Notebook on a designed minibinder for a DUF4440 domain-containing protein

The target is a DUF4440 domain-containing protein from the fungus Fistulina hepatica, and the binder is a designed chain of 73 residues.

Target sequence: MSSDAAAKWIHTYNDLMNKKDMEKLLEFGILENTVISFMNDEQHGKAAIIARWQENSQHFVSHTTEITHIDVVGKTAYAHGIGKAVLKVDPTNEIIGKSLAVFEFMDDKFELGVSKLVRLSIFTDTFDVFSKILAAKLKA

Starting binder sequence: MRLEDLEYDPNHTPEEIVENIRLINEEMMKVIAQYDKVAIEGGGSPNSPEAQALYARIQRLYKAAKDIVMRTP

In silico complex, binder last:
């Protein structure tokens, strides 16, 4: 079933993301013109995507997502998840939050390592992350 | 809510900065919910003028919040 294939693809992508294996992640699912957006802040193409990942990694000890539900409609999959993050500025506390990731594929085959993303849009509540970074700055 | 009133300002007090981040995030989560209905969920379209306005609103709110956090010394 195509929904099973999409789920397998998305779980594989998520596993690479959680491992922070960015070289394999780019090879697995990203085209030269793929757009990844975070809260509609867009990064166009591999260079911009890598730059954003490097910028974000400066703030985290760890950041992982557990996918809880996937809906597939045509070439689009809607992955709901629970994110868990630990910030460098607050390394003894874990932030937990809901996320939505919209995976837009180039085709509806969902073949591992073959089917690629045209766009990935990520939506999450950023308040706890921003508040903790800000709190650390204001105390300094 | 007027976003320009909440944006980064070196003259904002710590108390104002914290409240401004809270207000921006509250609005952002509301707009995301609207965008989900209009552009993402079944029957929706990201290409409608309404969806495009909501898309841009999310982008501006997020960038304003990030700007406050990153530019606060």
């Amino acid at each position: 079933m195509s929904s099973d294939a999409a789920a397998k693809w998305i779980h594989t992508y998520n596993d690479l993301m959680n491992k922070k294996d960015m070289e394999k992640l780019l090879e697995f699912g990203i085209l030269e013109n793929t757009v990844i957006s975070f809260m509609n802040d867009e990064q166009h193409g591999k260079a911009a995507i890598i730059a954003r990942w490097q910028e974000n990694s400066q703030h985290f000890v760890s950041h992982t997502t557990e996918i809880t539900h996937i809906d597939v409609v045509g070439k689009t999959a809607y992955a709901h998840g629970i994110g868990k993050a630990v910030l460098k500025v607050d390394p003894t506390n874990e932030i937990i939050g809901k996320s939505l990731a919209v995976f837009e594929f180039m085709d509806d085959k969902f073949e591992l390592g073959v089917s690629k993303l045209v766009r990935l849009s990520i939506f999450t509540d950023t308040f706890d992350v921003f508040s903790k970074i800000l709190a650390a700055k204001l105390k300094a | 809510m007027r976003l320009e009133d909440l944006e980064y300002d070196p003259n904002h007090t710590p108390e104002e900065i914290v409240e401004n981040i809270r207000l921006i995030n509250e609005e952002m989560m509301k707009v995301i919910a609207q965008y989900d209905k209009v552009a993402i969920e079944g029957g929706g379209s990201p290409n409608s003028p309404e969806a495009q306005a909501l898309y841009a609103r999310i982008q501006r709110l997020y960038k304003a919040a990030k700007d406050i956090v990153m530019r606060t010394p």

All structures and binding effects described here were computed, and none was measured in a laboratory.

The first variant carried P14L + Q59E, and its predicted binding was stronger than that of the starting design, so it became the template, the design that later changes were made on. Binder residue 14 sits in helix 2, where leucine kept the proline's packing against L138 of the target. Residue 59 is in helix 3. Its glutamine had hydrogen-bonded to the backbone of target N40 and packed on that residue; the glutamate kept only the packing. Elsewhere, binder N25 gained hydrogen bonds to target T126, while I17 lost its packing on L134 and T72 its packing on K137. The gains at N25 may have helped, but the two changes came together and neither can be given the credit.

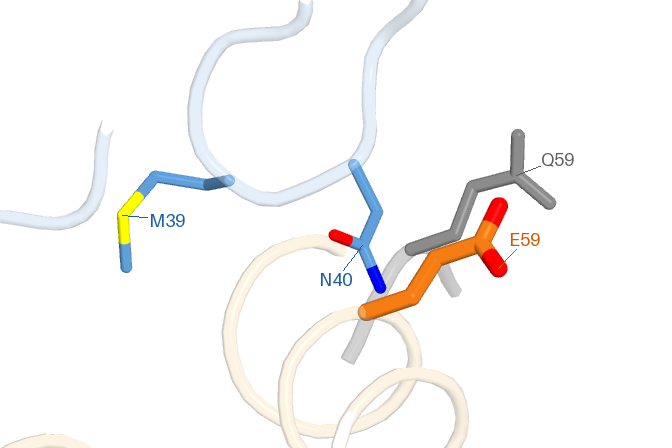
Close-up of Q59E with target residues M39 and N40; the old side chain is gray, the new one orange and the target's residues blue. Each close-up shows one of several predicted models, with close polar atoms joined by dashes; the text follows the consensus of the predictions, so the two can differ.

Next came L14M, on the new template. Predicted binding was far weaker, and the template stayed as it was. L14 had packed on target L138, at the helix 2 end of the interface. With methionine there, the model gave no placement of the binder reliable enough to read contacts from. Both side chains are hydrophobic and of similar size, so simple chemistry doesn't account for so large a drop.

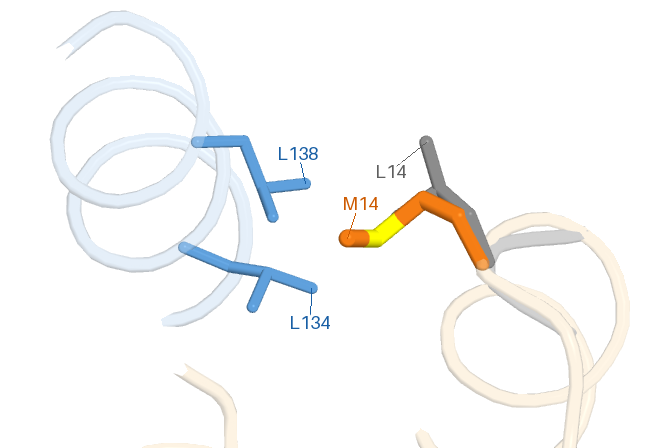
Close-up of L14M, laid onto the earlier design's pose, with target residues L134 and L138.

G43I put a bulky side chain into the loop between helices 2 and 3, and predicted binding was weaker. The template was kept. G43 had made only slight contact with V73 of the target, and the isoleucine held no lasting contact at all. Two hydrogen bonds did appear elsewhere, from binder Y55 to target S121 and from binder E59 to target N40, yet they didn't rescue the variant. One possible reason is that the loop has little use for a large hydrophobic side chain that finds no partner on the target.

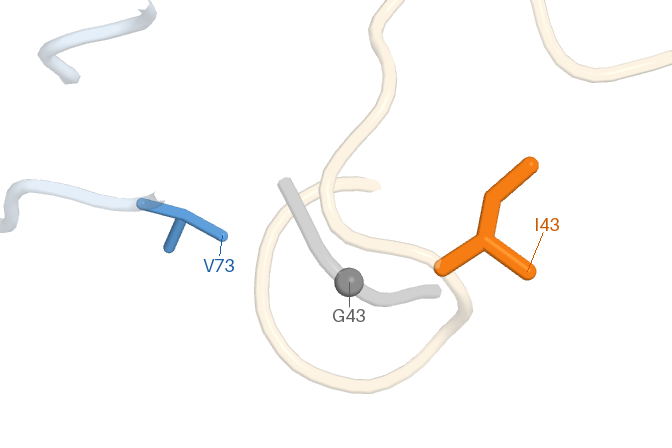
Close-up of G43I with target residue V73.

I58L + M70N, two changes in helix 3, left predicted binding far weaker, so neither was carried forward. In the template, I58 packed on target F123, and the backbone of M70 hydrogen-bonded to target K137. The variant's pose was too uncertain to show what became of either contact. Leucine is as hydrophobic as isoleucine but differently branched, whereas asparagine swaps a hydrophobic side chain for a polar one. The pair can't show which change did the harm.

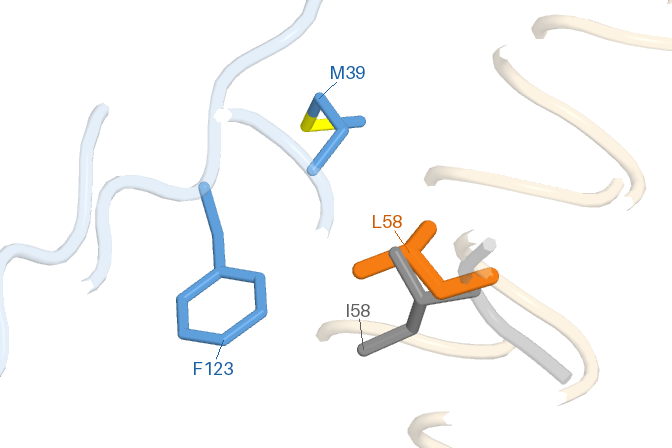
Close-up of I58L with target residues M39 and F123.

D36Y gave stronger predicted binding and became the new template. This residue lies in the second half of helix 2, facing strands of the target. The aspartate had hydrogen-bonded to H80 and packed on H80 and L100. The tyrosine packed on both of those and on Y78 as well, and it exchanged the hydrogen bond to H80 for one to D71. A likely reason is that a large aromatic side chain covers more of this mostly aromatic and hydrophobic patch while still offering a polar group.

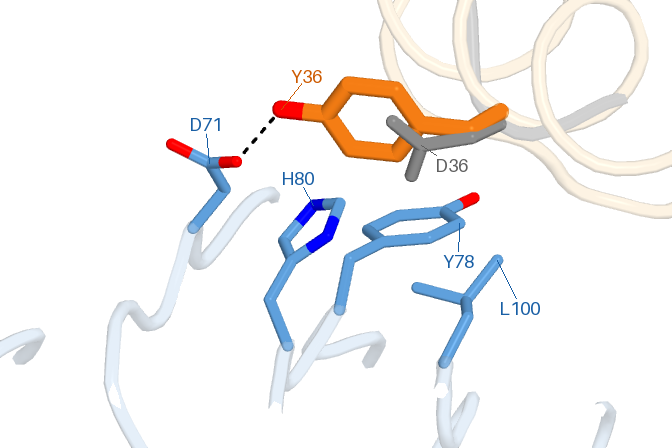
Close-up of D36Y with target residues D71, Y78, H80 and L100.

With I40V, near the end of helix 2, predicted binding was about the same, and the template was retained. The isoleucine packed on target Y78, and so did the valine. The two side chains are both branched and hydrophobic, differing by a single carbon, which probably explains why the swap made so little difference.

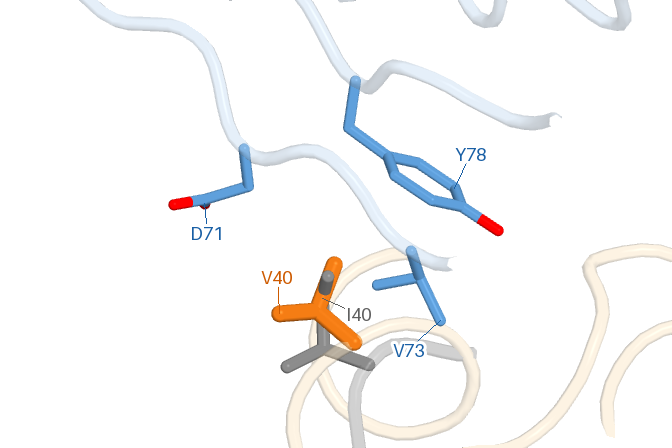
Close-up of I40V with target residues D71, V73 and Y78.

M70Y, close to the end of helix 3, also left predicted binding essentially level, and the change was not kept. What residue 70 contributes here is a hydrogen bond from its backbone to target K137, and that bond survived the exchange of side chains. Binder M29 lost its packing on target T124, with no visible cost. Since the contact comes from the backbone, the side chain at 70 may matter little, at least between methionine and tyrosine.

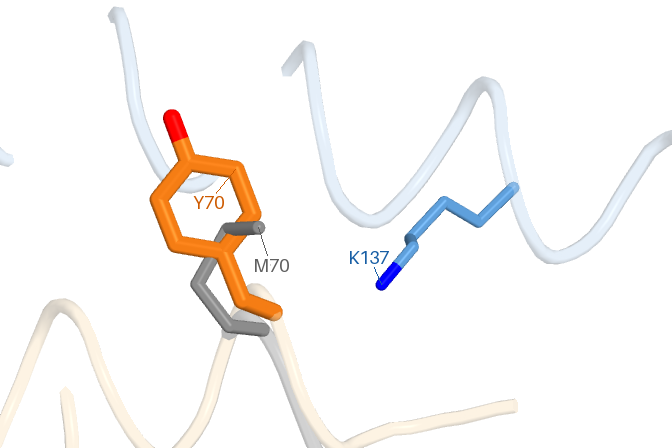
Close-up of M70Y with target residue K137.

L14R + V69L was predicted to bind far more weakly, and the template stood. L14 packed on target L138; V69, in helix 3, packed on F130 and I133 and made a backbone hydrogen bond to K137. No trustworthy pose came out for the variant, so the fate of those contacts is unknown. Arginine places a positive charge where a hydrophobic side chain had met a leucine, a plausible source of trouble, but V69L changed at the same time and its share can't be separated.

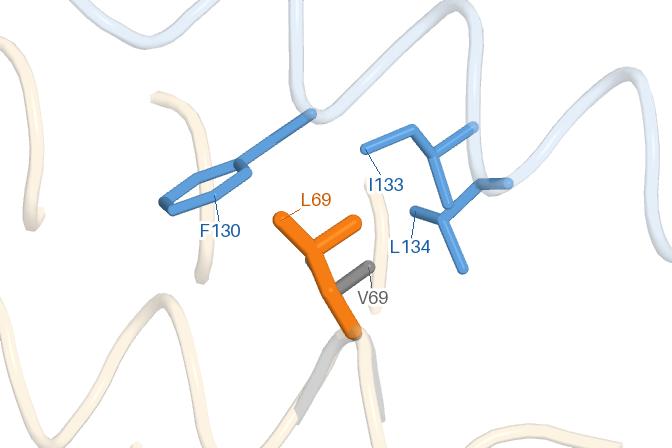
Close-up of V69L, laid onto the earlier design's pose, with target residues F130, I133 and L134.

For I40M + V69G, predicted binding was again far weaker, and both changes were dropped. The methionine still packed on target Y78 and added D71. The glycine kept the backbone hydrogen bond to K137 but lost all packing on F130 and I133. Other contacts went too: N25's hydrogen bond to D125, K66's packing on F130 and M70's backbone bond to K137. Losing the hydrophobic side chain at 69 is a reasonable suspect, since residue 40 kept its contact, though the two changes were never separated.

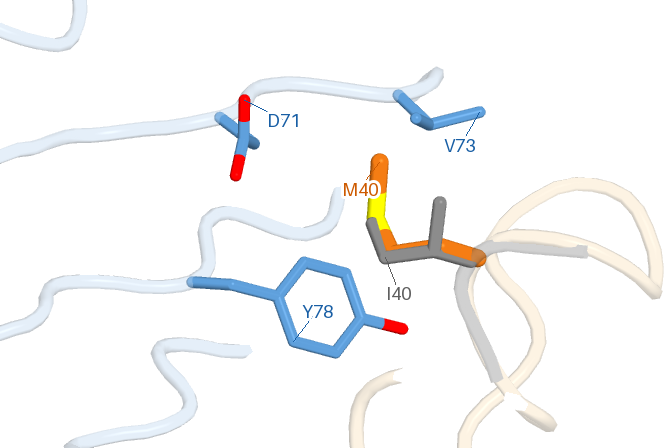
Close-up of I40M with target residues D71, V73 and Y78.

Y55K strengthened predicted binding and gave a new template. Residue 55 sits near the start of helix 3. Its tyrosine side chain had hydrogen-bonded to target S37, N40 and R119, and all three bonds disappeared with lysine. The backbone hydrogen bond to N40 remained, as did packing on N40 and F123. Around it, binder Y35 gained packing on L100, I58 on M39, and E59 a hydrogen bond to N40. Against that, N25 lost its bond to T126, M29 its packing on T124, and P46 its packing on V102. Gains and losses are mixed, and the contacts don't clearly explain the improvement.

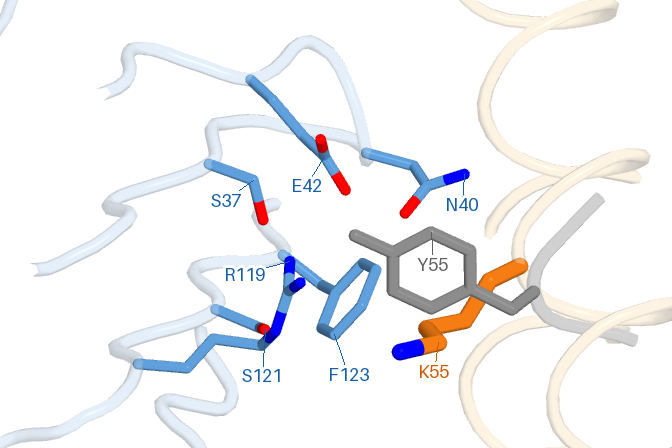
Close-up of Y55K with target residues S37, N40, E42, R119, S121 and F123.

Y35Q + K66Q made predicted binding weaker, so the template from Y55K was kept. Y35, in the middle of helix 2, had packed on target L100, V102 and F123; the glutamine reached only F123. At 66, in helix 3, glutamine packed on F130 just as the lysine had, though without its positive charge. P46 regained packing on V102. The smaller contact made by a polar, non-aromatic side chain at 35 may be the reason, but K66Q can't be excluded.

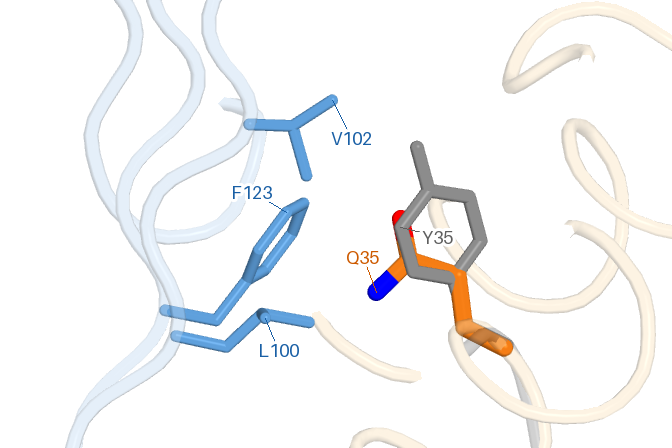
Close-up of Y35Q with target residues L100, V102 and F123.

A39I, in helix 2 beside the tyrosine at 36, gave weaker predicted binding and was not adopted. Alanine and isoleucine both packed on target Y78, and Y36 even gained a hydrogen bond to H80. Nothing in these contacts accounts for the loss. The larger side chain may simply fit less comfortably than the small one, but that is a guess from size alone.

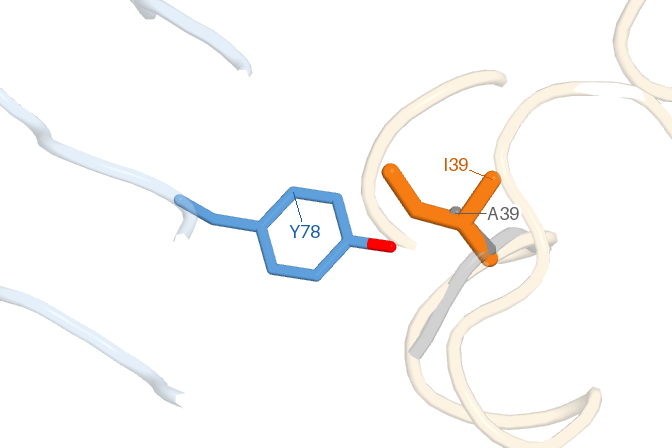
Close-up of A39I with target residue Y78.

I17V, in the first half of helix 2, produced no real change in predicted binding, and the template carried on. The isoleucine had only slight contact with target L134, and the valine had the same. A small trim to a hydrophobic side chain that touches so little would be expected to matter little.

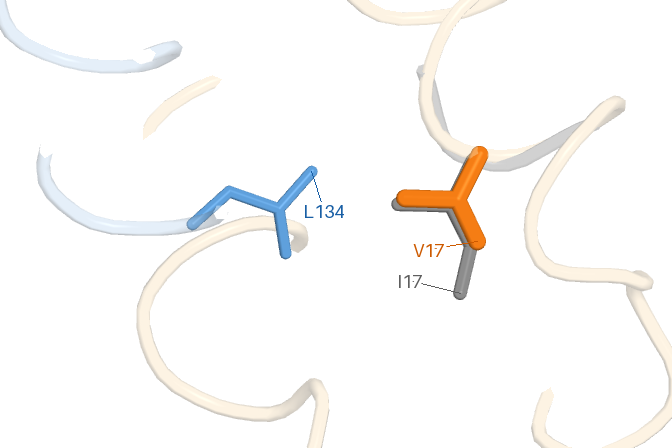
Close-up of I17V with target residue L134.

L14F was predicted to bind about as well as the template, which was left unchanged. The phenylalanine kept the packing on target L138 and added L134, and binder I17 also came to pack on L134. These extra hydrophobic contacts brought no predicted gain, and the contacts don't say why. The aromatic side chain was at least tolerated in this hydrophobic spot.

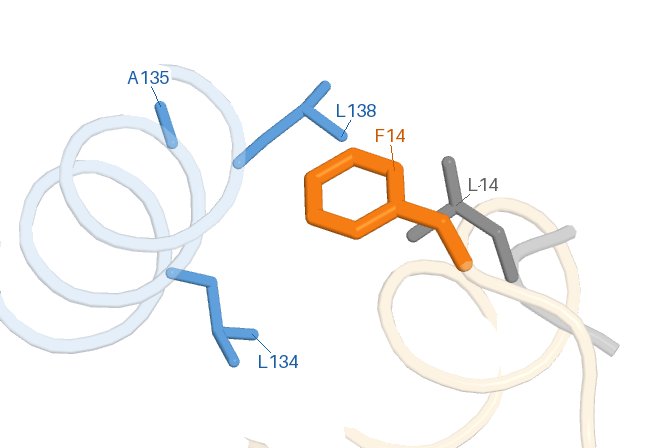
Close-up of L14F with target residues L134, A135 and L138.

A56D + E59D, both in helix 3, left predicted binding about the same, and neither was carried forward. A56 had made slight contact with target N40, and the aspartate made none that lasted. At 59, the shorter acid still packed on N40 but lost the hydrogen bond to it. Both acids sat near target D41, whose charge is also negative. K55 lost its packing on N40 and I58 its packing on M39. The pair tolerated these losses, though one change could have masked the effect of the other.

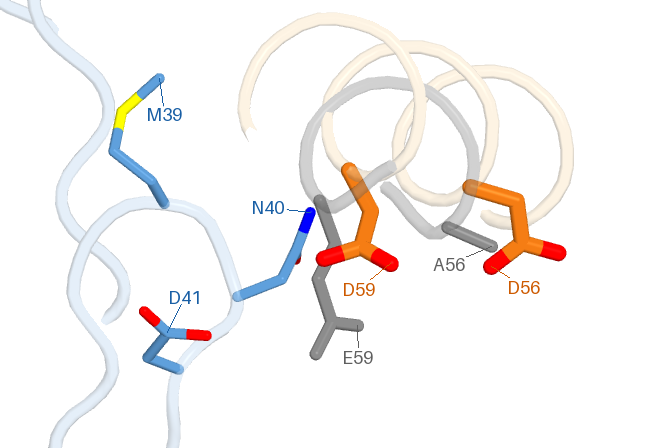
Close-up of E59D and A56D with target residues M39, N40 and D41.

N25G, in helix 2, had far weaker predicted binding, and the template was kept. The asparagine side chain had hydrogen-bonded to target D125 and to the backbone of F127, and had packed on F127. Glycine held none of these contacts, and M28 nearby lost its packing on M39. The missing side chain probably contributed, but glycine also loosens helices, and this variant can't tell the two effects apart.

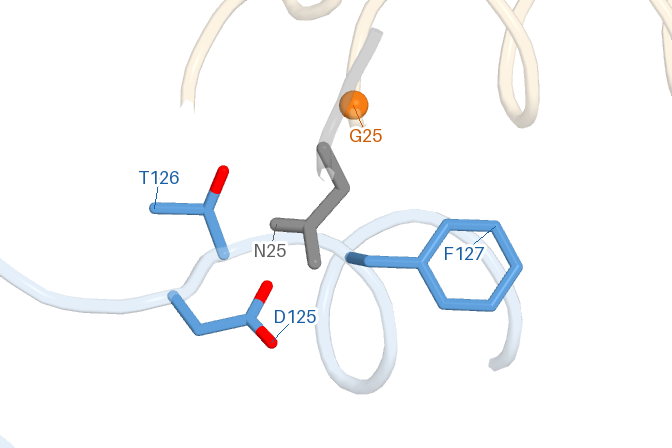
Close-up of N25G with target residues D125, T126 and F127.

N25A + P46A came out about level with the template in predicted binding, and the template stayed. Alanine at 25 gave up both hydrogen bonds but still packed on target F127. At 46, in the loop, the proline had packed on T76, Y78 and E104; alanine made only slight contact with those residues and V102. The hydrogen bonds from N25 may therefore count for less than keeping some side chain and a sound helix there, although P46A could have offset a loss.

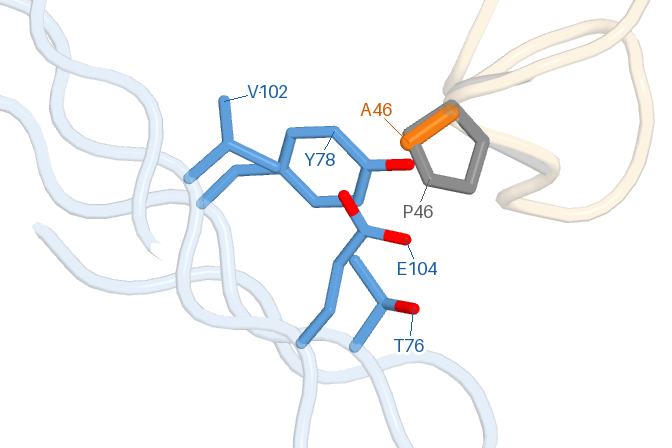
Close-up of P46A with target residues T76, Y78, V102 and E104.

I58V, in helix 3, left predicted binding about the same and was not taken up. Valine packed on target M39 and F123, exactly as isoleucine had. Both are branched hydrophobic side chains of similar size, which fits the even result.

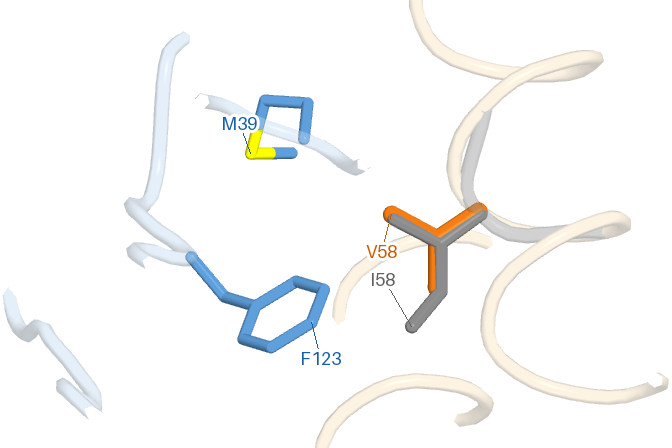
Close-up of I58V with target residues M39 and F123.

The best design overall was the template that Y55K had produced. It differs from the starting design by P14L, D36Y, Y55K and Q59E, and its predicted binding is far stronger. The model is confident of its interface.

Final binder sequence: MRLEDLEYDPNHTLEEIVENIRLINEEMMKVIAQYYKVAIEGGGSPNSPEAQALKARIERLYKAAKDIVMRTP

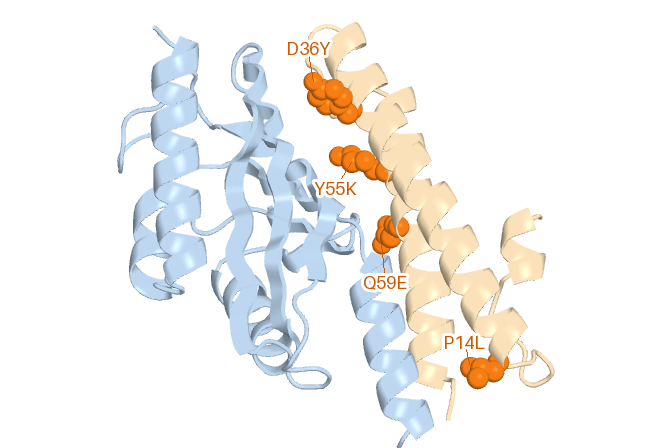
The whole final complex, with the target in pale blue, the binder in pale orange and the side chains that differ from the start as orange spheres.

What the predictions favor for this target is a largely hydrophobic face on two binder helices, with polar groups in selected places. Along helix 2, position 14 meets L138 and favors leucine, with phenylalanine equally acceptable; methionine was predicted to be far worse, and arginine did badly in a pair. Position 25 sits by F127 and needs a side chain: glycine is to be avoided, while alanine was tolerated alongside P46A. Tyrosine suits position 36, where it meets D71, Y78, H80 and L100, and this is the clearest gain, because D36Y was tested alone. Tyrosine also looks useful at 35, against L100, V102 and F123, though its replacement was tested only together with K66Q. Position 39 should stay small. Position 40, against Y78, takes isoleucine or valine.

In the loop, glycine is favored at 43 over isoleucine. On helix 3, lysine was preferred to tyrosine at 55, for reasons the contacts leave open. Position 58, facing M39 and F123, accepts isoleucine or valine; leucine failed only in company with M70N, so its own effect is unknown. An acid is acceptable at 59 beside N40, but its separate benefit was never isolated. Valine at 69 packs on F130 and I133 and is best kept, since both variants that replaced it were far weaker, each with a second change. At 70, methionine and tyrosine served equally well, in keeping with a contact made by the backbone.